Interviewer: What is the target, and where is the site?

Designer: It is a DUF930 domain-containing protein, and the site spans several strands and neighbouring loops. All structures and outcomes here are computed, with no experimental support.

Interviewer: The target sequence is: MRRNLPALVLGLAALLPLAGTPGARELTPAEKRVLPYTGELPLCGDPAVLARVANQFAEKEAQFWNSDLTIVEYERIHPLAYKPWGLDMIPRRYCTATATLSNSRRHRVDYSVREDMDFLGNGWGVEFCVQGLDRNWAFAPACRMARP

The starting minibinder, 77 residues long, is: SEEEELEELRKDFEKVLEELDEIDKKKPELFLEEFEKKMIKFLKKHGIDVKEGDEEKLFEILMEIHDLLFDFEQKNQ

The two are predicted to dock like this:
Amino acid sequence: MRRNLPALVLGLAALLPLAGTPGARELTPAEKRVLPYTGELPLCGDPAVLARVANQFAEKEAQFWNSDLTIVEYERIHPLAYKPWGLDMIPRRYCTATATLSNSRRHRVDYSVREDMDFLGNGWGVEFCVQGLDRNWAFAPACRMARP
Amino acid sequence: SEEEELEELRKDFEKVLEELDEIDKKKPELFLEEFEKKMIKFLKKHGIDVKEGDEEKLFEILMEIHDLLFDFEQKNQ
């Protein structure tokens, strides 16, 4: 017996975008141009994103851990979420991939692309957590805080 | 067999992720809604029921499937 009254919520789901538009702080294209954030972020597999993650990983390993580990390859790159007005009103794209390191070991990498509105003009930055190598637990066990 | 089930899971999951990649490229503002719809459908095919609106559970299951397939691939190196 599956008399699921919530199944009729499909009509409510279709109405939620409309309810989110009126009276919410949903912005027109013109208003978005006045505010500092655009919500336009490179994709998870963008070579510039991947290179920035790899560069910051290598710098972190060398600077804080006396490690010469580097990321040499990515595979199975997939988005997890895109939150244009997420936790701190900063647009973010959350991603995951499998990274091969210079020691041939494979690690899951959870990373995100966040919109930067700084004067440097690059427009975005990255945060990342290599599972098993979050040595100071900046992202909690198993990189949990690097995920949406 | 277990390996056949895992291979079917992998193929279905990769197809869903490819569809989500297209949505992320074209209309990223719709990604979360489409993620929910597609993931629930995929999971139901594989015997897992998740209620609509439980995004935290869906993301948790997504990461578990990534881990499961990561381990499966490591075994077949």

What does E29S/H66L do?

Designer: E29->S/H66->L ranks higher and becomes the parent sequence. The start has no reliable pose, whereas L66, on binder helix 3, now rests against target L80, T96 and R108. S29, on helix 2, makes no lasting contact. The nonpolar leucine plausibly suits this patch, but neither mutation is tested alone.

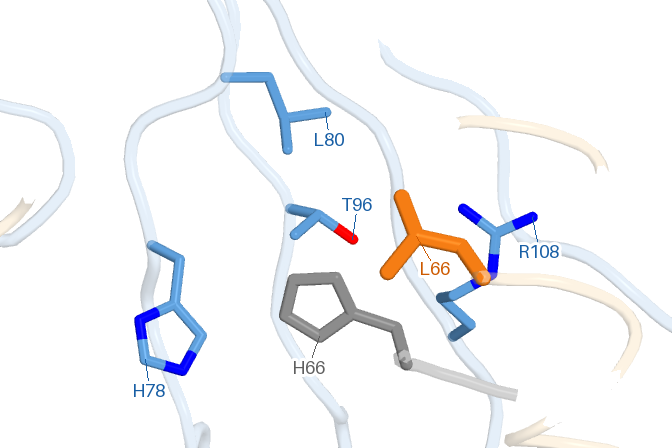
H66->L beside target H78, L80, T96 and R108, with the old side chain gray, the new one orange and target residues blue. Here and below, any dashes link polar atoms that lie close in one sampled model; the discussion ignores those that don't recur across predictions.

Interviewer: And D67->Q, next along helix 3?

Designer: Predicted affinity decreases sharply. D67 forms a salt bridge with target R108, while the mutant has no dependable pose, suggesting that the negative charge matters.

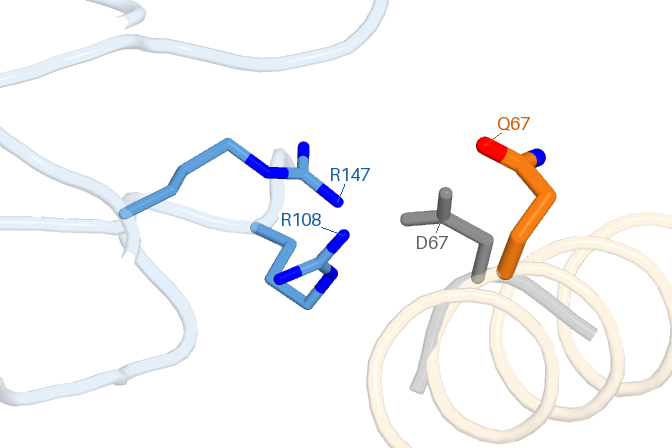
D67->Q laid onto the parent's pose, with target R108 and R147.

Interviewer: What about Q74->N, near that helix's end?

Designer: It ranks far higher and is carried forward. Q74 hydrogen-bonds to the backbone of target R106, and N74 also bonds to that residue. The shorter amide may fit the spacing better, though the contacts hardly explain so large a gain.

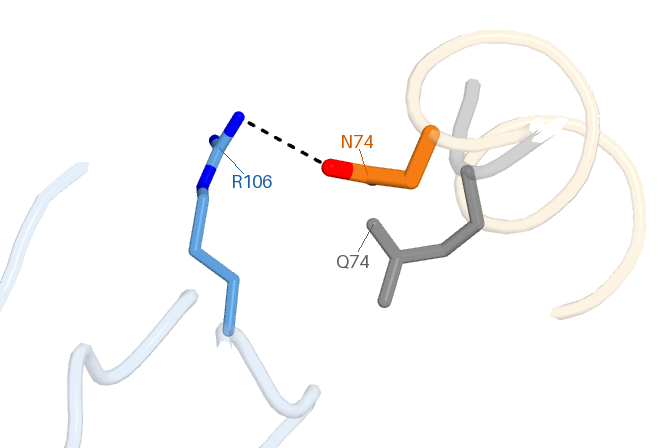
Q74->N beside target R106.

Interviewer: How does D67->W fare?

Designer: It is a far poorer predicted binder. The bridge to target R108 goes, along with any convincing placement. Tryptophan brings bulk but no charge to pair with arginine.

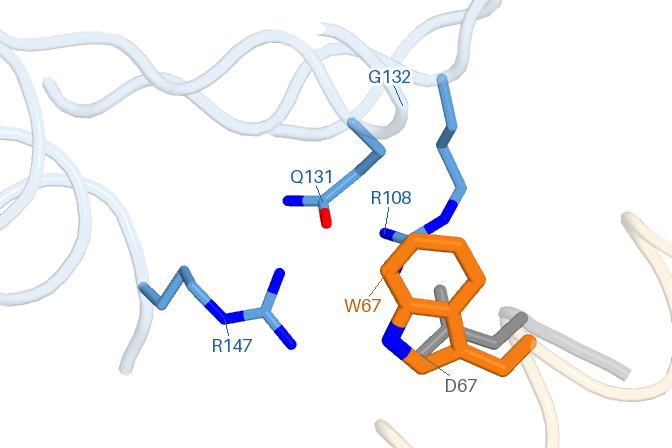
D67->W overlaid on the parent's pose, near target R108, Q131, G132 and R147.

Interviewer: And F31->I, on helix 2?

Designer: That mutant ranks much lower. F31 lies across target P79, L80 and A81, while isoleucine touches P79 and Y82. A flat ring probably covers this nonpolar stretch better than a branched chain.

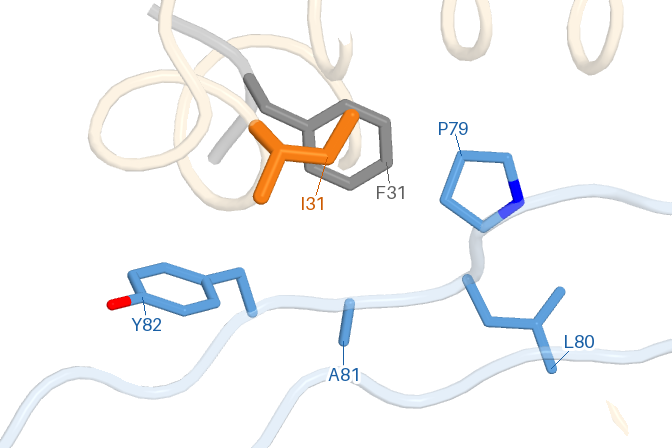
F31->I with target P79, L80, A81 and Y82.

Interviewer: What happens with F70->W, on helix 3?

Designer: Predicted affinity is lower. F70 sits against target R106, H107 and R108, and tryptophan adds T98. Binder D67 gains a bridge to target R147, and binder L66 gains a backbone hydrogen bond to R108 but leaves T96. The larger ring may disturb neighbouring packing despite the added contacts.

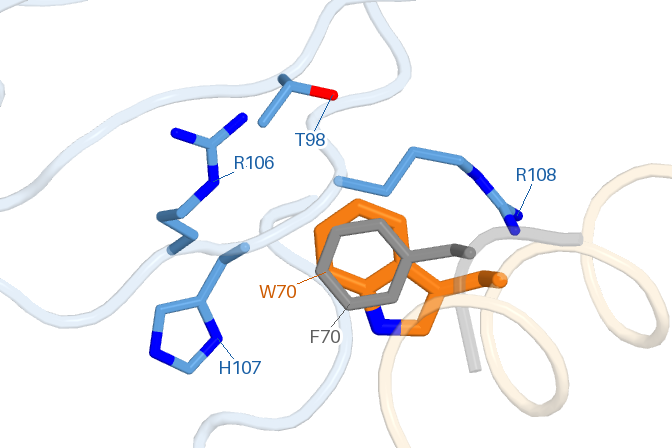
F70->W with target T98, R106, H107 and R108.

Interviewer: And D67->T/N74->D together?

Designer: The pair underperforms heavily in silico. The parent's bridge to target R108 and hydrogen bond to R106 give way to an uncertain pose. An acid at 74 apparently cannot replace the one at 67, although the two effects are not separated.

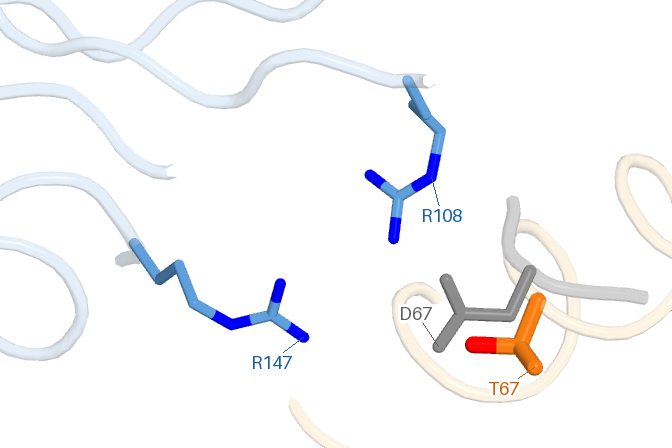
D67->T laid onto the parent's pose, with target R108 and R147.

Interviewer: What of E14->W/F59->I, on helices 1 and 3?

Designer: Predicted affinity is much lower. In the parent, E14 pairs with target R76, and F59 touches target A81 and P148. With that charge and that ring replaced, no reliable pose emerges, and either mutation could be responsible.

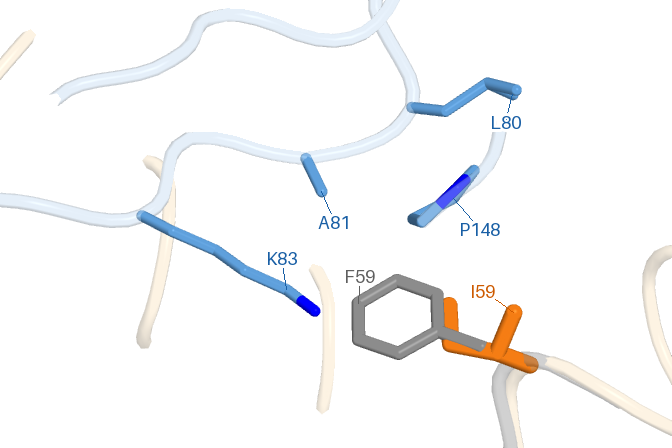
F59->I overlaid on the parent's pose, near target L80, A81, K83 and P148.

Interviewer: And D24->M/L32->Y, on helices 1 and 2?

Designer: This ranks far lower. D24 touches target P79 and bridges to R93, while L32 meets target Y82 and P84. The mutant cannot be placed with confidence, perhaps through lost charge, added bulk or both.

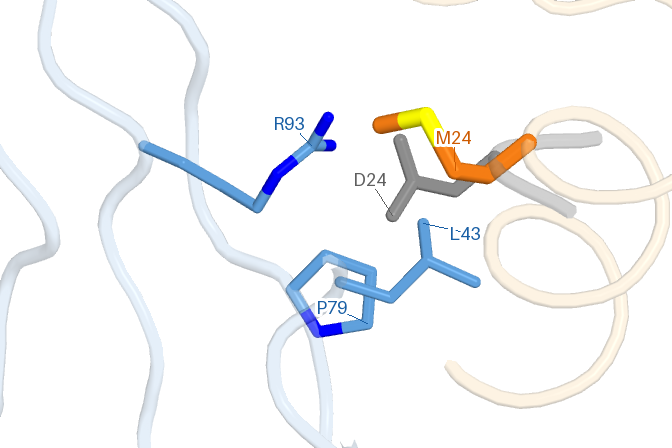
D24->M laid onto the parent's pose, with target L43, P79 and R93.

Interviewer: What does D49->E do, in a binder loop?

Designer: The ranking is essentially unchanged, so the parent sequence stays. Neither acid holds a steady contact with the target. Binder Q77 picks up contacts with target R106, without evident benefit.

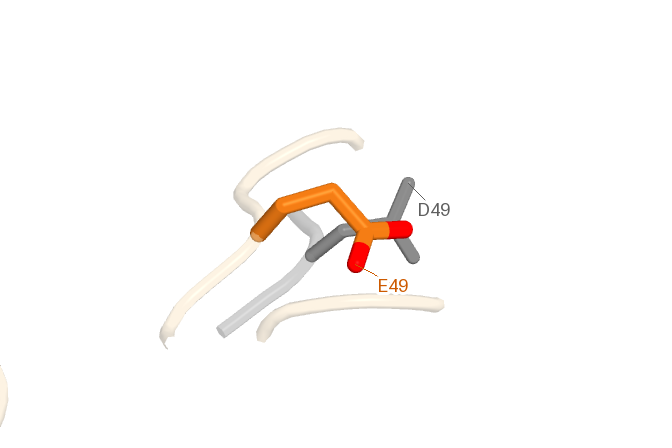
D49->E, with no target residue close enough to draw.

Interviewer: How about F35->R, on helix 2?

Designer: It is a much poorer predicted binder. F35 rests on target L80. Arginine instead hydrogen-bonds to that residue's backbone and touches A81, while binder F31 loses target P79 and L80. The new bond seemingly cannot repay the disrupted hydrophobic cluster.

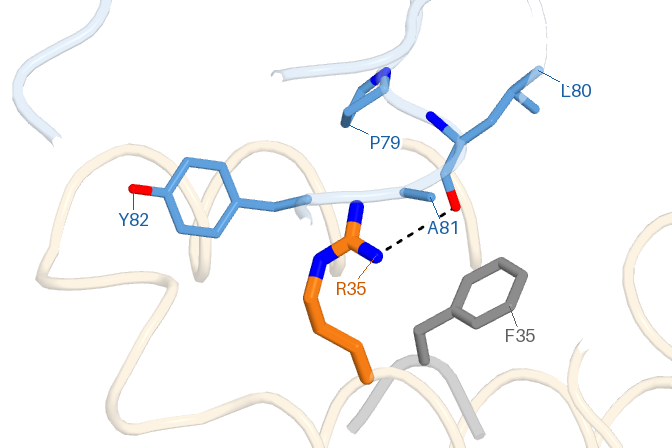
F35->R with target P79, L80, A81 and Y82.

Interviewer: And L62->V, on helix 3?

Designer: Predicted affinity increases, and this becomes the parent sequence. Leucine leans on target L80, which valine only grazes, but binder P28 now meets target Y82 and binder L32 reaches A81. The smaller side chain may let helix 2 settle more closely.

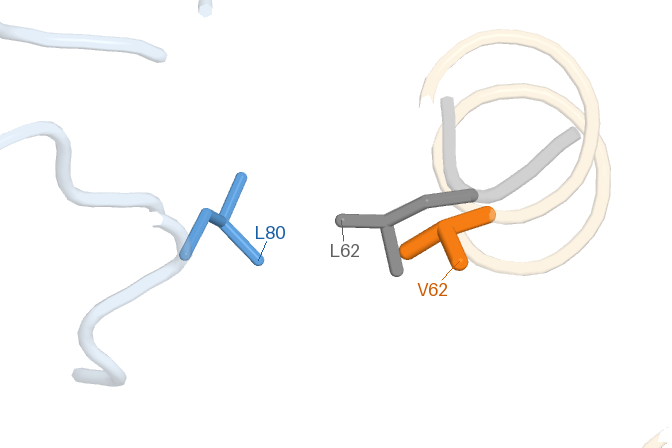
L62->V beside target L80.

Interviewer: What does F70->Y give?

Designer: It ranks far lower. In this parent, F70 contacts target T98, R106, H107 and R108. Tyrosine hydrogen-bonds to H107 and reaches Q131 but leaves T98 and R106, and binder N74 loses its bond to R106. Accommodating the hydroxyl probably pulls the ring out of place.

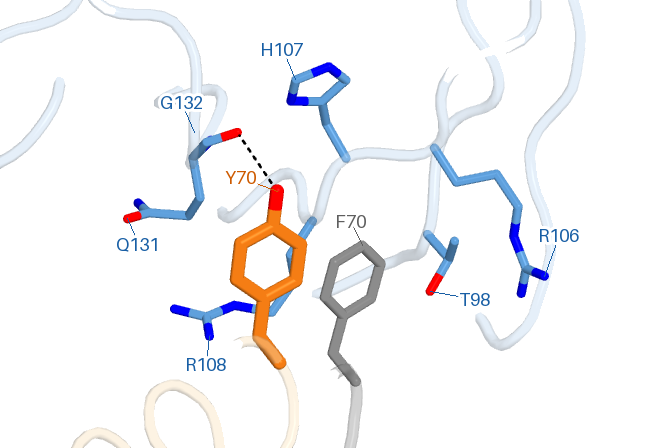
F70->Y among target T98, R106, H107, R108 and Q131.

Interviewer: And F70->W/Q77->K, which also alters the binder's tail?

Designer: Predicted affinity decreases greatly. Tryptophan keeps the ring's four partners, but Q77's hydrogen bond to the backbone of target R106 is replaced by a positive charge near that arginine. Repulsion may add to the cost tryptophan shows alone in an earlier parent.

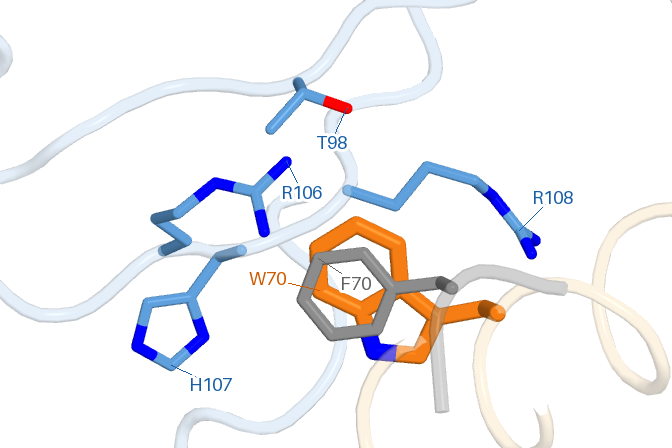
F70->W beside target T98, R106, H107 and R108.

Interviewer: What about F70->Q?

Designer: It underperforms by a wide margin in silico. Glutamine only brushes target R106, H107 and R108, and the links from binder E14 to R76 and binder N74 to R106 disappear. The ring's broad face seems to steady contacts beyond its own.

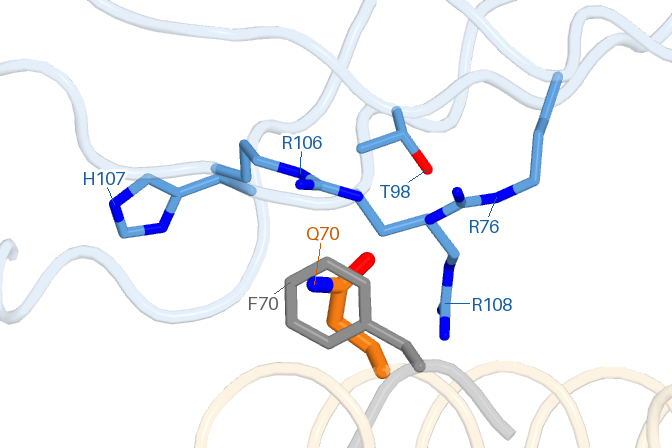
F70->Q with target R76, T98, R106, H107 and R108.

Interviewer: And L20->A, on helix 1?

Designer: It ranks about level, and the parent sequence is kept. Both side chains merely skim target P79, so trimming this one probably costs little interface.

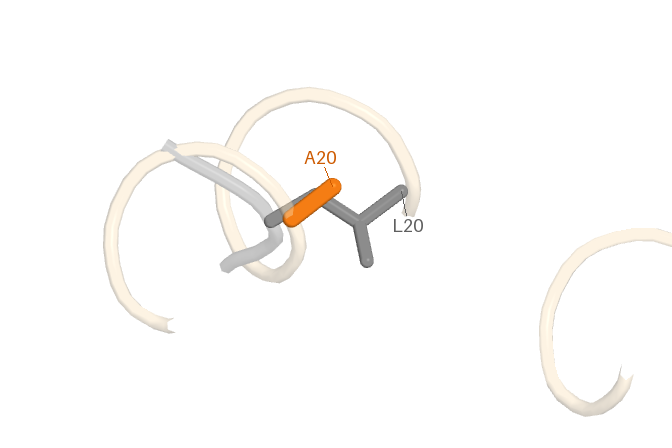
L20->A, with no target residue near enough to show.

Interviewer: How does L66->Q fare?

Designer: Predicted affinity is far lower. Leucine nestles against target L80, T96 and R108, while glutamine leaves the pose unresolved. The start, with histidine here, is also unresolved, so this position appears to need a nonpolar side chain.

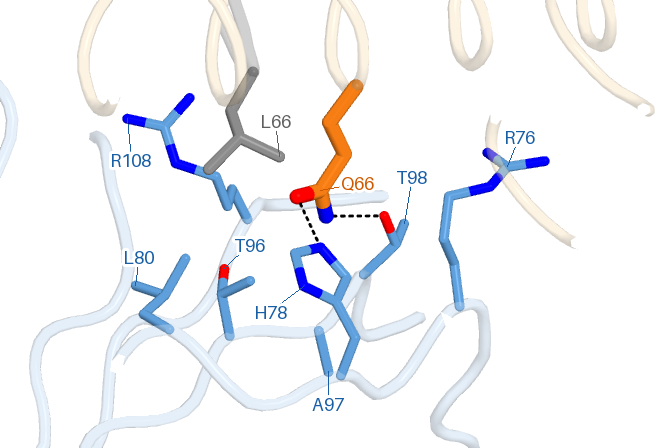
L66->Q among target residues including H78, L80, T96 and R108.

Interviewer: And D67->E/F70->I?

Designer: The result is a far poorer predicted binder. Glutamate still bridges to target R108 and isoleucine keeps the ring's partners, but the pose shifts and binder D21 loses its hydrogen bond and packing with target H78. Length and shape seem to matter, though neither mutation can be singled out.

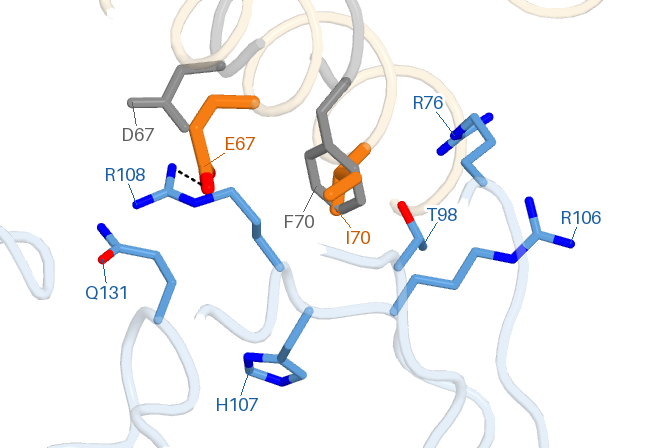
D67->E/F70->I with target R76, T98, R106, H107, R108 and Q131.

Interviewer: What does D24->F do?

Designer: It ranks much lower. Aspartate's contacts with target P79 and R93 give way to no trustworthy pose. As with the mutant carrying methionine here, losing the salt bridge to R93 is a plausible cause.

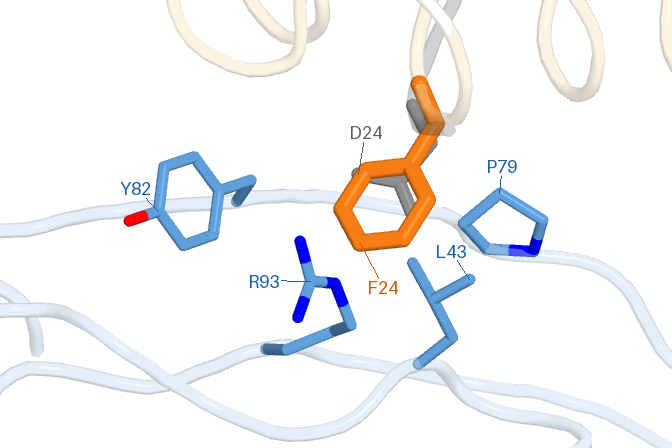
D24->F laid onto the parent's pose, near target L43, P79, Y82 and R93.

Interviewer: Which design ranks highest overall?

Designer: The one carrying E29->S/L62->V/H66->L/Q74->N, which ranks far above the start and has a confidently predicted interface. Its sequence is: SEEEELEELRKDFEKVLEELDEIDKKKPSLFLEEFEKKMIKFLKKHGIDVKEGDEEKLFEIVMEILDLLFDFENKNQ

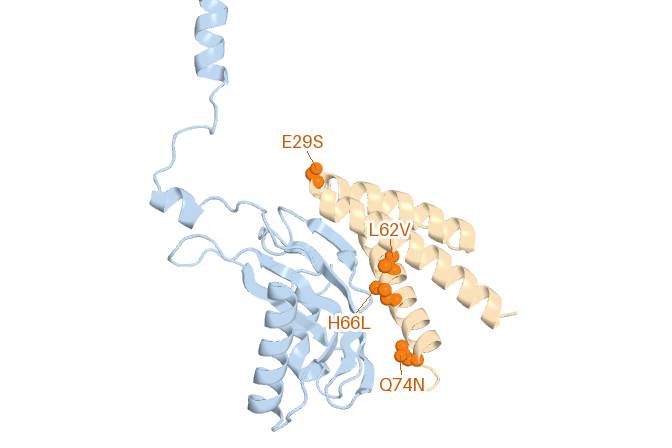
The whole final complex, with the target pale blue, the binder pale orange and side chains that differ from the start as orange spheres.

Interviewer: So what does this target want from a binder?

Designer: The predictions favor hydrophobic cover around target P79, L80 and A81, supplied by binder F31, F35 and L66, with the smaller valine at 62. At binder position 70, phenylalanine is preferred against target T98 and R106 to R108, and asparagine at 74 supplies a hydrogen bond to R106.

They also favor acids facing the target's arginines: binder D67 for R108, D24 for R93 and, less certainly, E14 for R76. They argue against removing those charges, putting polar side chains into the hydrophobic patch, replacing the phenyl rings at 31 or 70 and, tentatively, placing a positive charge beside target R106.